# Nanobody substitutions against a GAF domain-containing protein

The target is a GAF domain-containing protein from a Planctomycetota bacterium.

Target sequence: MILQANLPTYHAVEQFVLSTLCEAERLDTGSTPMFAMPLTRSGQVCGLLFEIQGPRRLRKQAVWTPEENRILFYDASGRRYLEARLSQGPGVSELRQRLGASTNAA

Starting nanobody, numbered sequentially along the chain: QVQLQESGGGLVQAGGSLRLSCAVSGIAISTADMYWYRQAPGKQRELVAIILKSGIIVYADSAKGRFTISRDNTKNTVYLQMDNLKPEDTAVYYCNAYKGSDRYWGQGTQVTVSS

Co-folded model of the target and the binder:
Amino acid sequence: MILQANLPTYHAVEQFVLSTLCEAERLDTGSTPMFAMPLTRSGQVCGLLFEIQGPRRLRKQAVWTPEENRILFYDASGRRYLEARLSQGPGVSELRQRLGASTNAA
Amino acid sequence: QVQLQESGGGLVQAGGSLRLSCAVSGIAISTADMYWYRQAPGKQRELVAIILKSGIIVYADSAKGRFTISRDNTKNTVYLQMDNLKPEDTAVYYCNAYKGSDRYWGQGTQVTVSS
């Protein structure tokens, strides 16, 4: 399924991802922790991996790639089930500033 | 008790417009994620549009550019403005509220688009 979203700020992206992952599992956004991990390419942050951690070791993920203006959502088996295309979203430089520094994943 | 009441459906010619309303009682819509779904005969229910409690708006690809979701928190009502309607938009349209871990459904309103 493909969605179209206008997410002009990091907080808007975070809220959308949390709401979408929680709704799919019938989890409450107020009580479900979400973890974000930088994705790097050549030592530079290029996106975020979001993960919610639900009951009984349930883990679901979404990948945000600012330069592609999209977010890909994966089910617990790792299959992609949803794509959100952003008509507006924060750029990779805004993401890097928010995270403070590039993360080297090598 | 949470209740959702859709209205504004009907028969319209292709190229026409309709505005659906979803009046909500029992919760404040500002605290819930609000959805429009539709179901055509013999098809699965499909997402049309979302307005999150934060005010973030999301559309299914099939609805973008033609449909507009909005809300009025003082009237506790969500709207779906549907423009440039096509026969393939013929369906029962459902309003849905998601709050906490619970979902609440309306009864639906029929939209019929003639060619």
């Amino acid at each position: 399924m493909i969605l179209q979203a206008n997410l002009p700020t990091y907080h808007a992206v975070e809220q959308f991802v949390l709401s979408t992952l929680c709704e799919a599992e019938r989890l409450d956004t107020g009580s479900t922790p979400m973890f974000a991990m930088p994705l790097t390419r050549s030592g530079q942050v290029c996106g975020l991996l979001f993960e919610i951690q639900g009951p009984r070791r349930l883990r679901k993920q979404a990948v945000w790639t600012p330069e592609e203006n999209r977010i890909l959502f994966y089910d617990a088996s790792g299959r992609r089930y949803l794509e959100a295309r952003l008509s507006q979203g924060p750029g990779v430089s805004e993401l890097r500033q928010r995270l403070g520094a590039s993360t080297n994943a090598a | 008790q949470v209740q959702l009441q859709e209205s504004g459906g009907g028969l319209v010619q292709a190229g026409g417009s309709l505005r659906l309303s979803c009046a909500v009682s029992g919760i404040a819509i500002s605290t819930a994620d609000m959805y429009w779904y539709r179901q055509a005969p013999g098809k699965q229910r499909e997402l049309v549009a979302i307005i999150l409690k934060s005010g973030i708006i999301v559309y299914a690809d099939s609805a973008k550019g033609r449909f507009t979701i909005s809300r009025d928190n003082t009237k506790n009502t969500v709207y779906l403005q549907m423009d440039n309607l096509k026969p393939e938009d013929t369906a029962v349209y459902y309003c849905n509220a998601y709050k906490g871990s619970d979902r609440y459904w309306g009864q639906g309103t029929q939209v019929t688009v003639s060619s």

All structures and binding effects here are computed predictions, not measurements.

## Positions across the three CDRs

Round 1. Carrying Gly100→Arg in CDR3, the binder is predicted to attach about as firmly as the starting design. Neither has a dependable placement on the target, so the comparison is tentative. The starting design remains the reference.

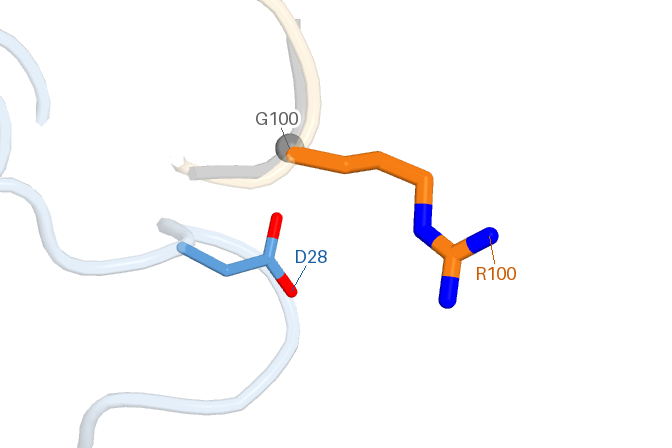
Gly100→Arg with target Asp28; close-ups show the old side chain in gray, the new one in orange and target residues in blue. Only one of the repeated predictions is pictured each time, with dashes for its possible hydrogen bonds; the text follows the consensus of the predictions, so the two can differ.

Round 2. The Tyr35→Pro + Val58→Leu variant, altered in CDR1 and CDR2, is a weaker predicted binder than the reference. Proline removes an aromatic ring and a backbone hydrogen-bond donor, but the pose is uncertain and neither substitution can be singled out.

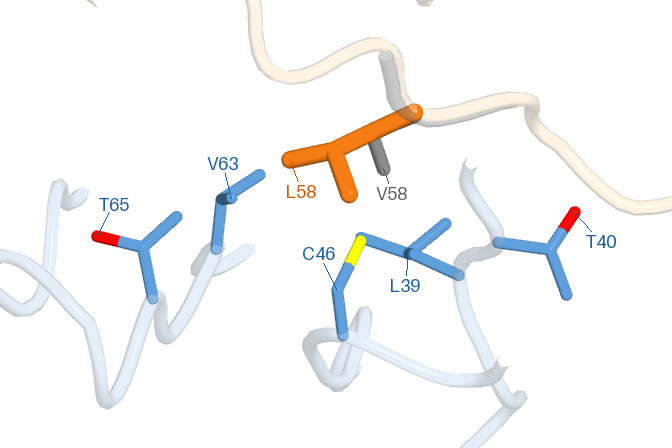
Val58→Leu with target Leu39, Thr40, Cys46, Val63 and Thr65, the old binder overlaid on the new pose.

Round 3. With Asp33→Thr + Tyr59→Leu, computed association is disfavored relative to the reference. CDR1 loses a negative charge and CDR2 an aromatic ring, with no reliable contacts to show which matters.

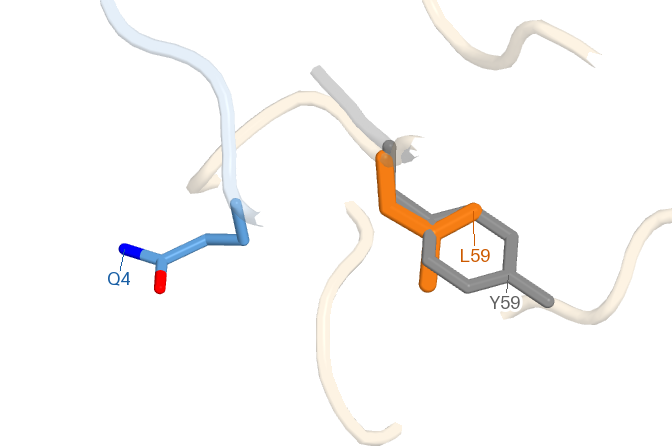
Tyr59→Leu with target Gln4.

Round 4. Once Leu52→Asp + Val58→Arg is introduced, the binder is expected to bind more loosely. Two hydrophobic CDR2 side chains become charged, which could make them costly to bury, though the pose is unresolved.

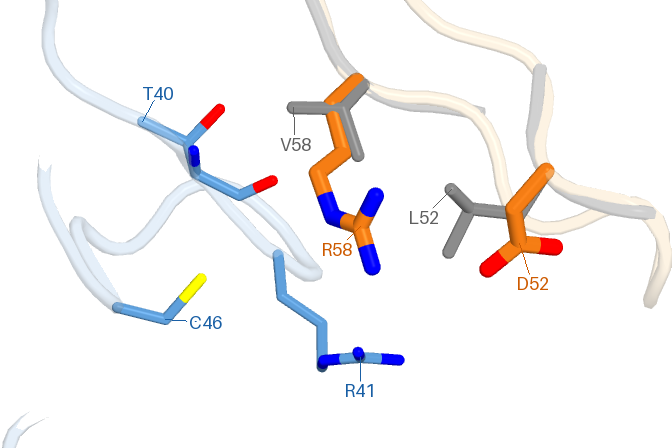
Val58→Arg and Leu52→Asp with target Thr40, Arg41 and Cys46, the old binder overlaid on the new pose.

Round 5. Asp33→Pro gives weaker modelled binding than the reference. It removes a carboxylate and constrains the CDR1 backbone, but there is no trustworthy interface to explain the loss.

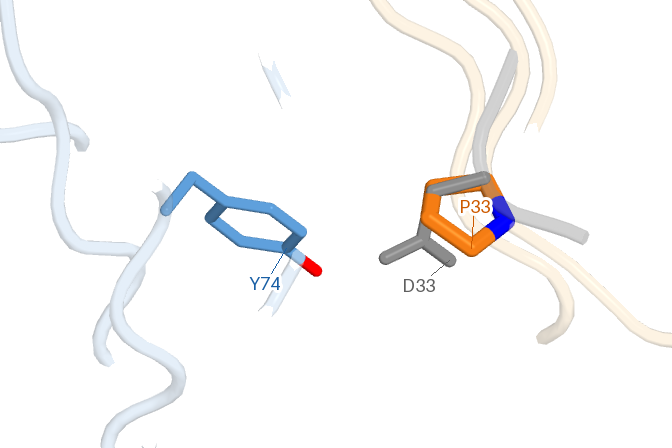
Asp33→Pro with target Tyr74, the old binder overlaid on the new pose.

Round 6. Carrying Lys53→Asn + Ser101→Trp, the binder is predicted to attach less firmly. CDR2 gives up a positive charge while CDR3 gains a bulky ring. Their separate effects are unknown, and the placement stays doubtful.

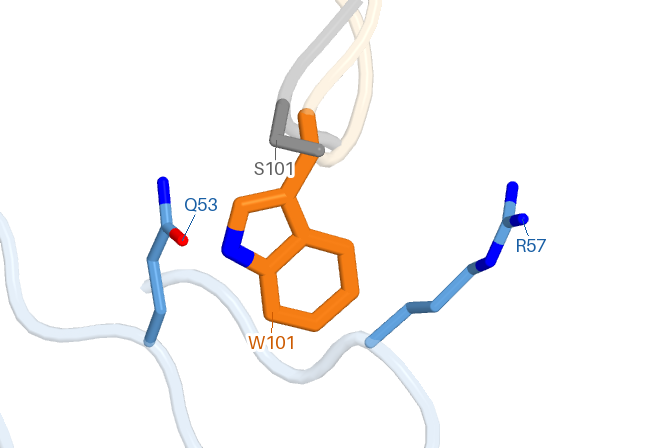
Ser101→Trp with target Gln53 and Arg57, the old binder overlaid on the new pose.

Round 7. The Ile57→Trp variant is a weaker predicted binder than the reference. The larger aromatic surface in CDR2 brings no well-defined docking.

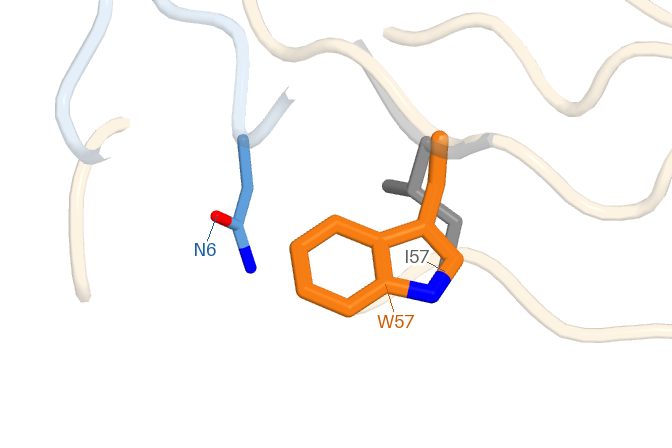
Ile57→Trp with target Asn6.

Round 8. For Val58→Leu alone, computed association is disfavored. The pose is again unreliable, but this modest CDR2 enlargement is unfavorable even without the proline of round 2.

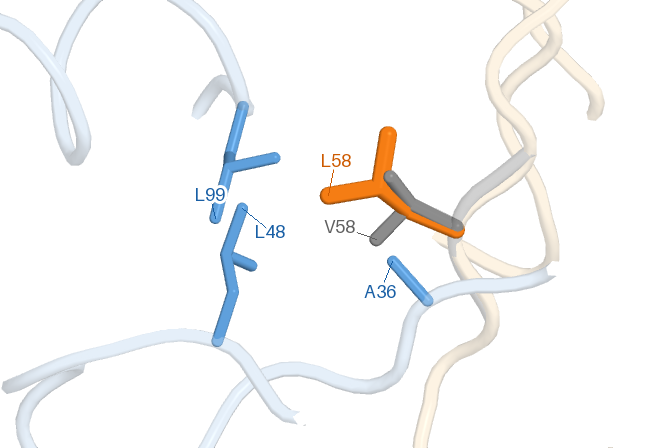
Val58→Leu with target Ala36, Leu48 and Leu99, the old binder overlaid on the new pose.

Round 9. With Ile57→Phe + Arg103→Tyr, the binder is expected to bind more loosely. A ring at binder position 57 again accompanies a loss, though removing the CDR3 charge may also contribute. Contacts remain uncertain.

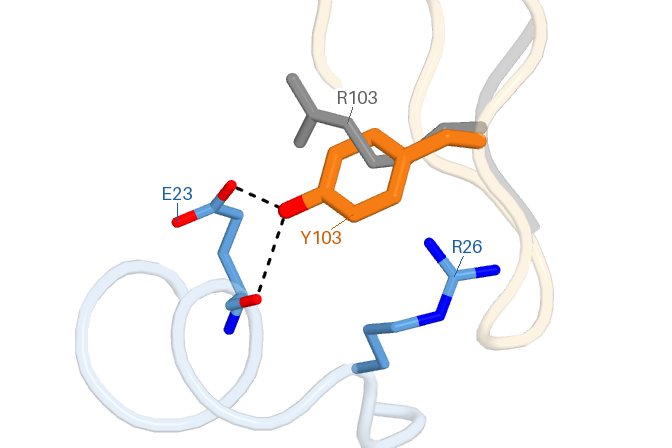
Arg103→Tyr with target Glu23 and Arg26.

Round 10. Asp33→Arg binds more weakly than the reference in the prediction. Every replacement tried for this CDR1 aspartate has been in a weaker design, suggesting that it is useful, although no credible pose shows why.

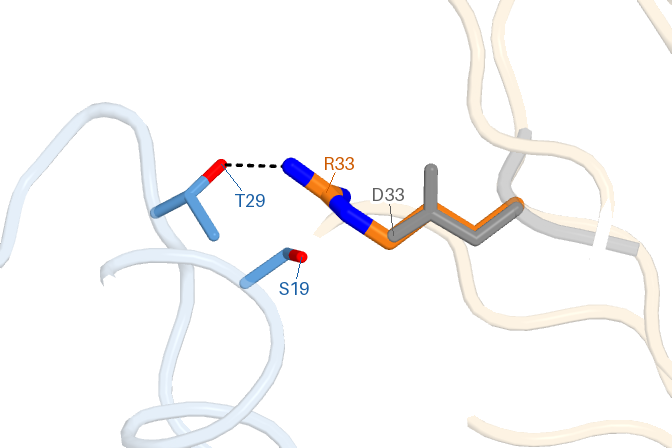
Asp33→Arg with target Ser19 and Thr29.

Round 11. Carrying Ile56→Phe, the binder is predicted to attach less firmly. Exchanging a branched CDR2 side chain for a flat ring leaves the docking unsettled, and the starting design is still the reference.

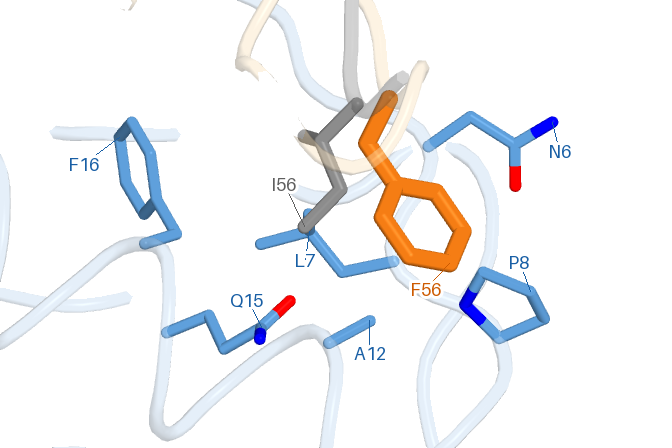
Ile56→Phe with target Asn6, Leu7, Pro8, Ala12, Gln15 and Phe16.

## CDR3 and the neighboring CDR1

Round 12. The Tyr98→Gln variant is a weaker predicted binder than the reference. A flexible amide replaces the CDR3 ring, with no dependable contacts on either side of the comparison.

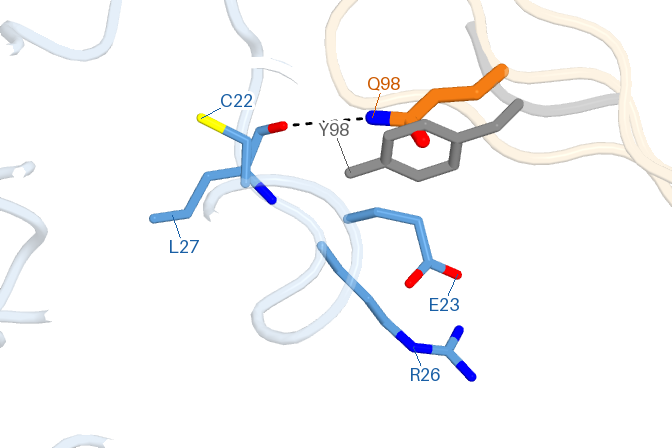
Tyr98→Gln with target Cys22, Glu23, Arg26 and Leu27.

Round 13. For Tyr98→Asn, computed association is favored over the reference. The binder now has a credible pose, in which its Asn98 just grazes target Glu23. So light a contact does not explain the gain, or why asparagine fares better than glutamine, which is only one methylene longer. This variant becomes the reference.

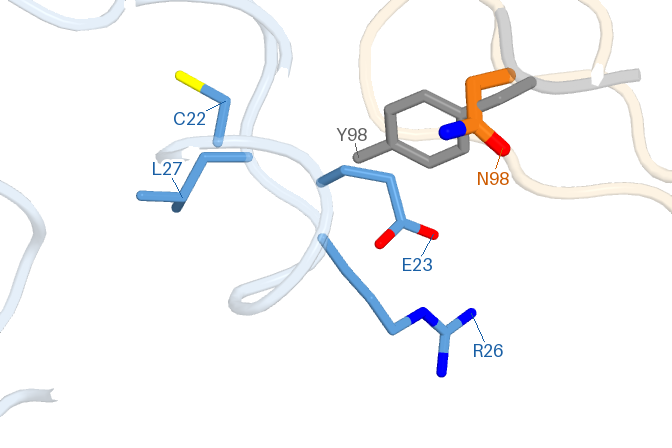
Tyr98→Asn with target Cys22, Glu23, Arg26 and Leu27.

Round 14. Once Tyr35→Arg + Ser101→Ile is introduced, the binder is expected to bind far more tightly. In CDR1, Tyr35 rests against target Glu23. The arginine keeps that contact and adds a hydrogen bond to target Ser19, and the binder's Asp33 also gains one to that serine. In CDR3, Ser101 only brushes target Arg26, while the isoleucine brushes both Arg26 and Asp28.

A long, positively charged hydrogen-bond donor plausibly suits this stretch of target helix, which presents a hydroxyl next to an acid. Neither substitution is tested alone, however, so the gain belongs to the pair. Both carry forward into the new reference.

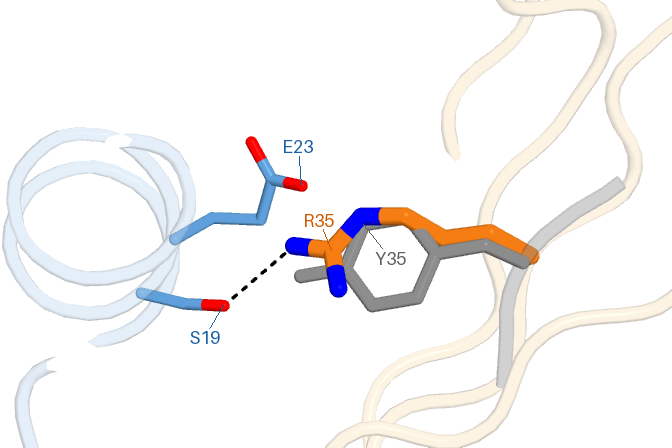
Tyr35→Arg with target Ser19 and Glu23.

Round 15. Asn98→Lys binds more strongly than the reference in the prediction. Where the asparagine only grazes target Glu23, the lysine hydrogen-bonds to the backbone of target Cys22, Glu23, Glu25 and Leu27. Here the target's helix ends and runs into a loop. Such turns expose carbonyl oxygens, and lysine's reach and charged amine probably serve them better than the neutral tyrosine, glutamine or asparagine.

The rest of CDR3 adjusts. Binder Ile101 now nestles against target Arg26 and Leu27, and binder Asp102 forms a salt bridge with that arginine. Binder Arg103 gives up its packing against target Arg26 and its hydrogen bond to the Leu27 backbone. The lysine joins the reference.

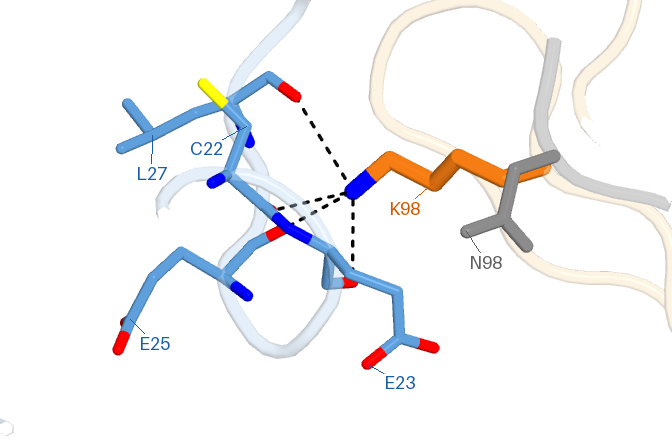
Asn98→Lys with target Cys22, Glu23, Glu25 and Leu27.

## CDR2 and the target's N-terminal strand

Round 16. Carrying Val58→Ile + Tyr59→Asn, the binder is predicted to attach far less firmly. In the reference, binder Val58 sits against target Leu3, Ala5 and Phe16, while binder Tyr59 makes a main-chain hydrogen bond with the backbone of target Gln4. The variant loses any reliable pose.

Isoleucine may crowd the hydrophobic patch, and asparagine, which favors extended strands less than tyrosine does, may loosen the backbone pairing. The two effects cannot be separated, and neither substitution is kept.

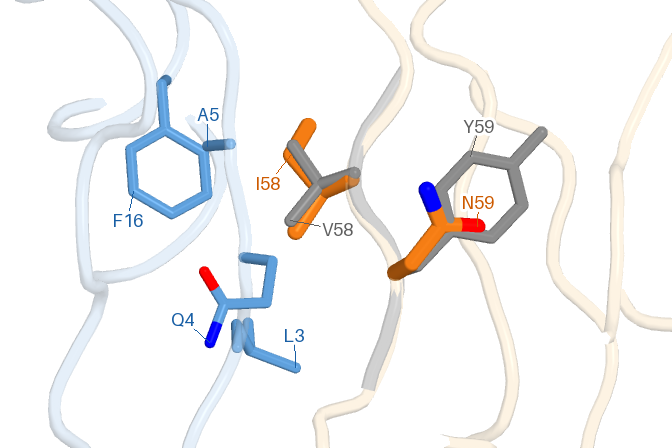
Val58→Ile and Tyr59→Asn with target Leu3, Gln4, Ala5 and Phe16.

## The interface as a whole

The best design is the round 15 reference, which differs from the start by Tyr35→Arg + Tyr98→Lys + Ser101→Ile. Its predicted binding is far stronger than the starting design's, and its modelled interface is confident.

Final sequence: QVQLQESGGGLVQAGGSLRLSCAVSGIAISTADMRWYRQAPGKQRELVAIILKSGIIVYADSAKGRFTISRDNTKNTVYLQMDNLKPEDTAVYYCNAKKGIDRYWGQGTQVTVSS

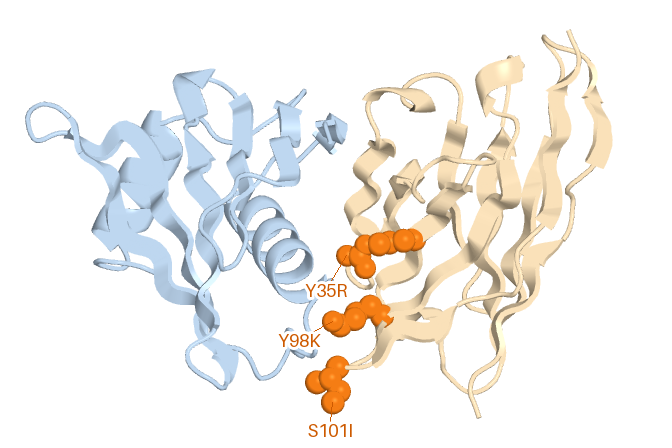
The final complex, with the target in pale blue, the binder in pale orange and the side chains that differ from the start as orange spheres.

Around the target's Ser19–Thr29 segment, the predictions favor mostly charged and polar partners. The best-supported choice is a lysine at binder position 98, reaching the backbone at the helix end. Binder Asp33 hydrogen-bonds to target Ser19, and binder Lys53 to target Thr29. Target Glu23 receives packing from the binder's Arg35, a hydrogen bond from its Tyr37 and a salt bridge from its Arg103. Binder Ile101 lies against target Arg26, Leu27 and Asp28, with binder Asp102 supplying a countercharge to the arginine.

Along the target's N-terminal strand and the adjoining helix face, the predictions favor keeping the aliphatic side chains and backbone pairing. Binder Val58 covers target Leu3, Ala5 and Phe16, with binder Leu47 also meeting Leu3. Binder Ile56 rests on target Ala12 and Gln15, and binder Leu52 on target Ser19. The binder's Tyr59 and Asp61 pair through their backbones with target Gln4 and Ile2, respectively, and its Asp61 and Lys64 also contact that glutamine.

The predictions disfavor replacing binder Asp33, placing aromatic rings at binder positions 56 and 57, and enlarging or charging binder Val58. These cautions are less certain, since most come from unreliable poses and several from paired substitutions.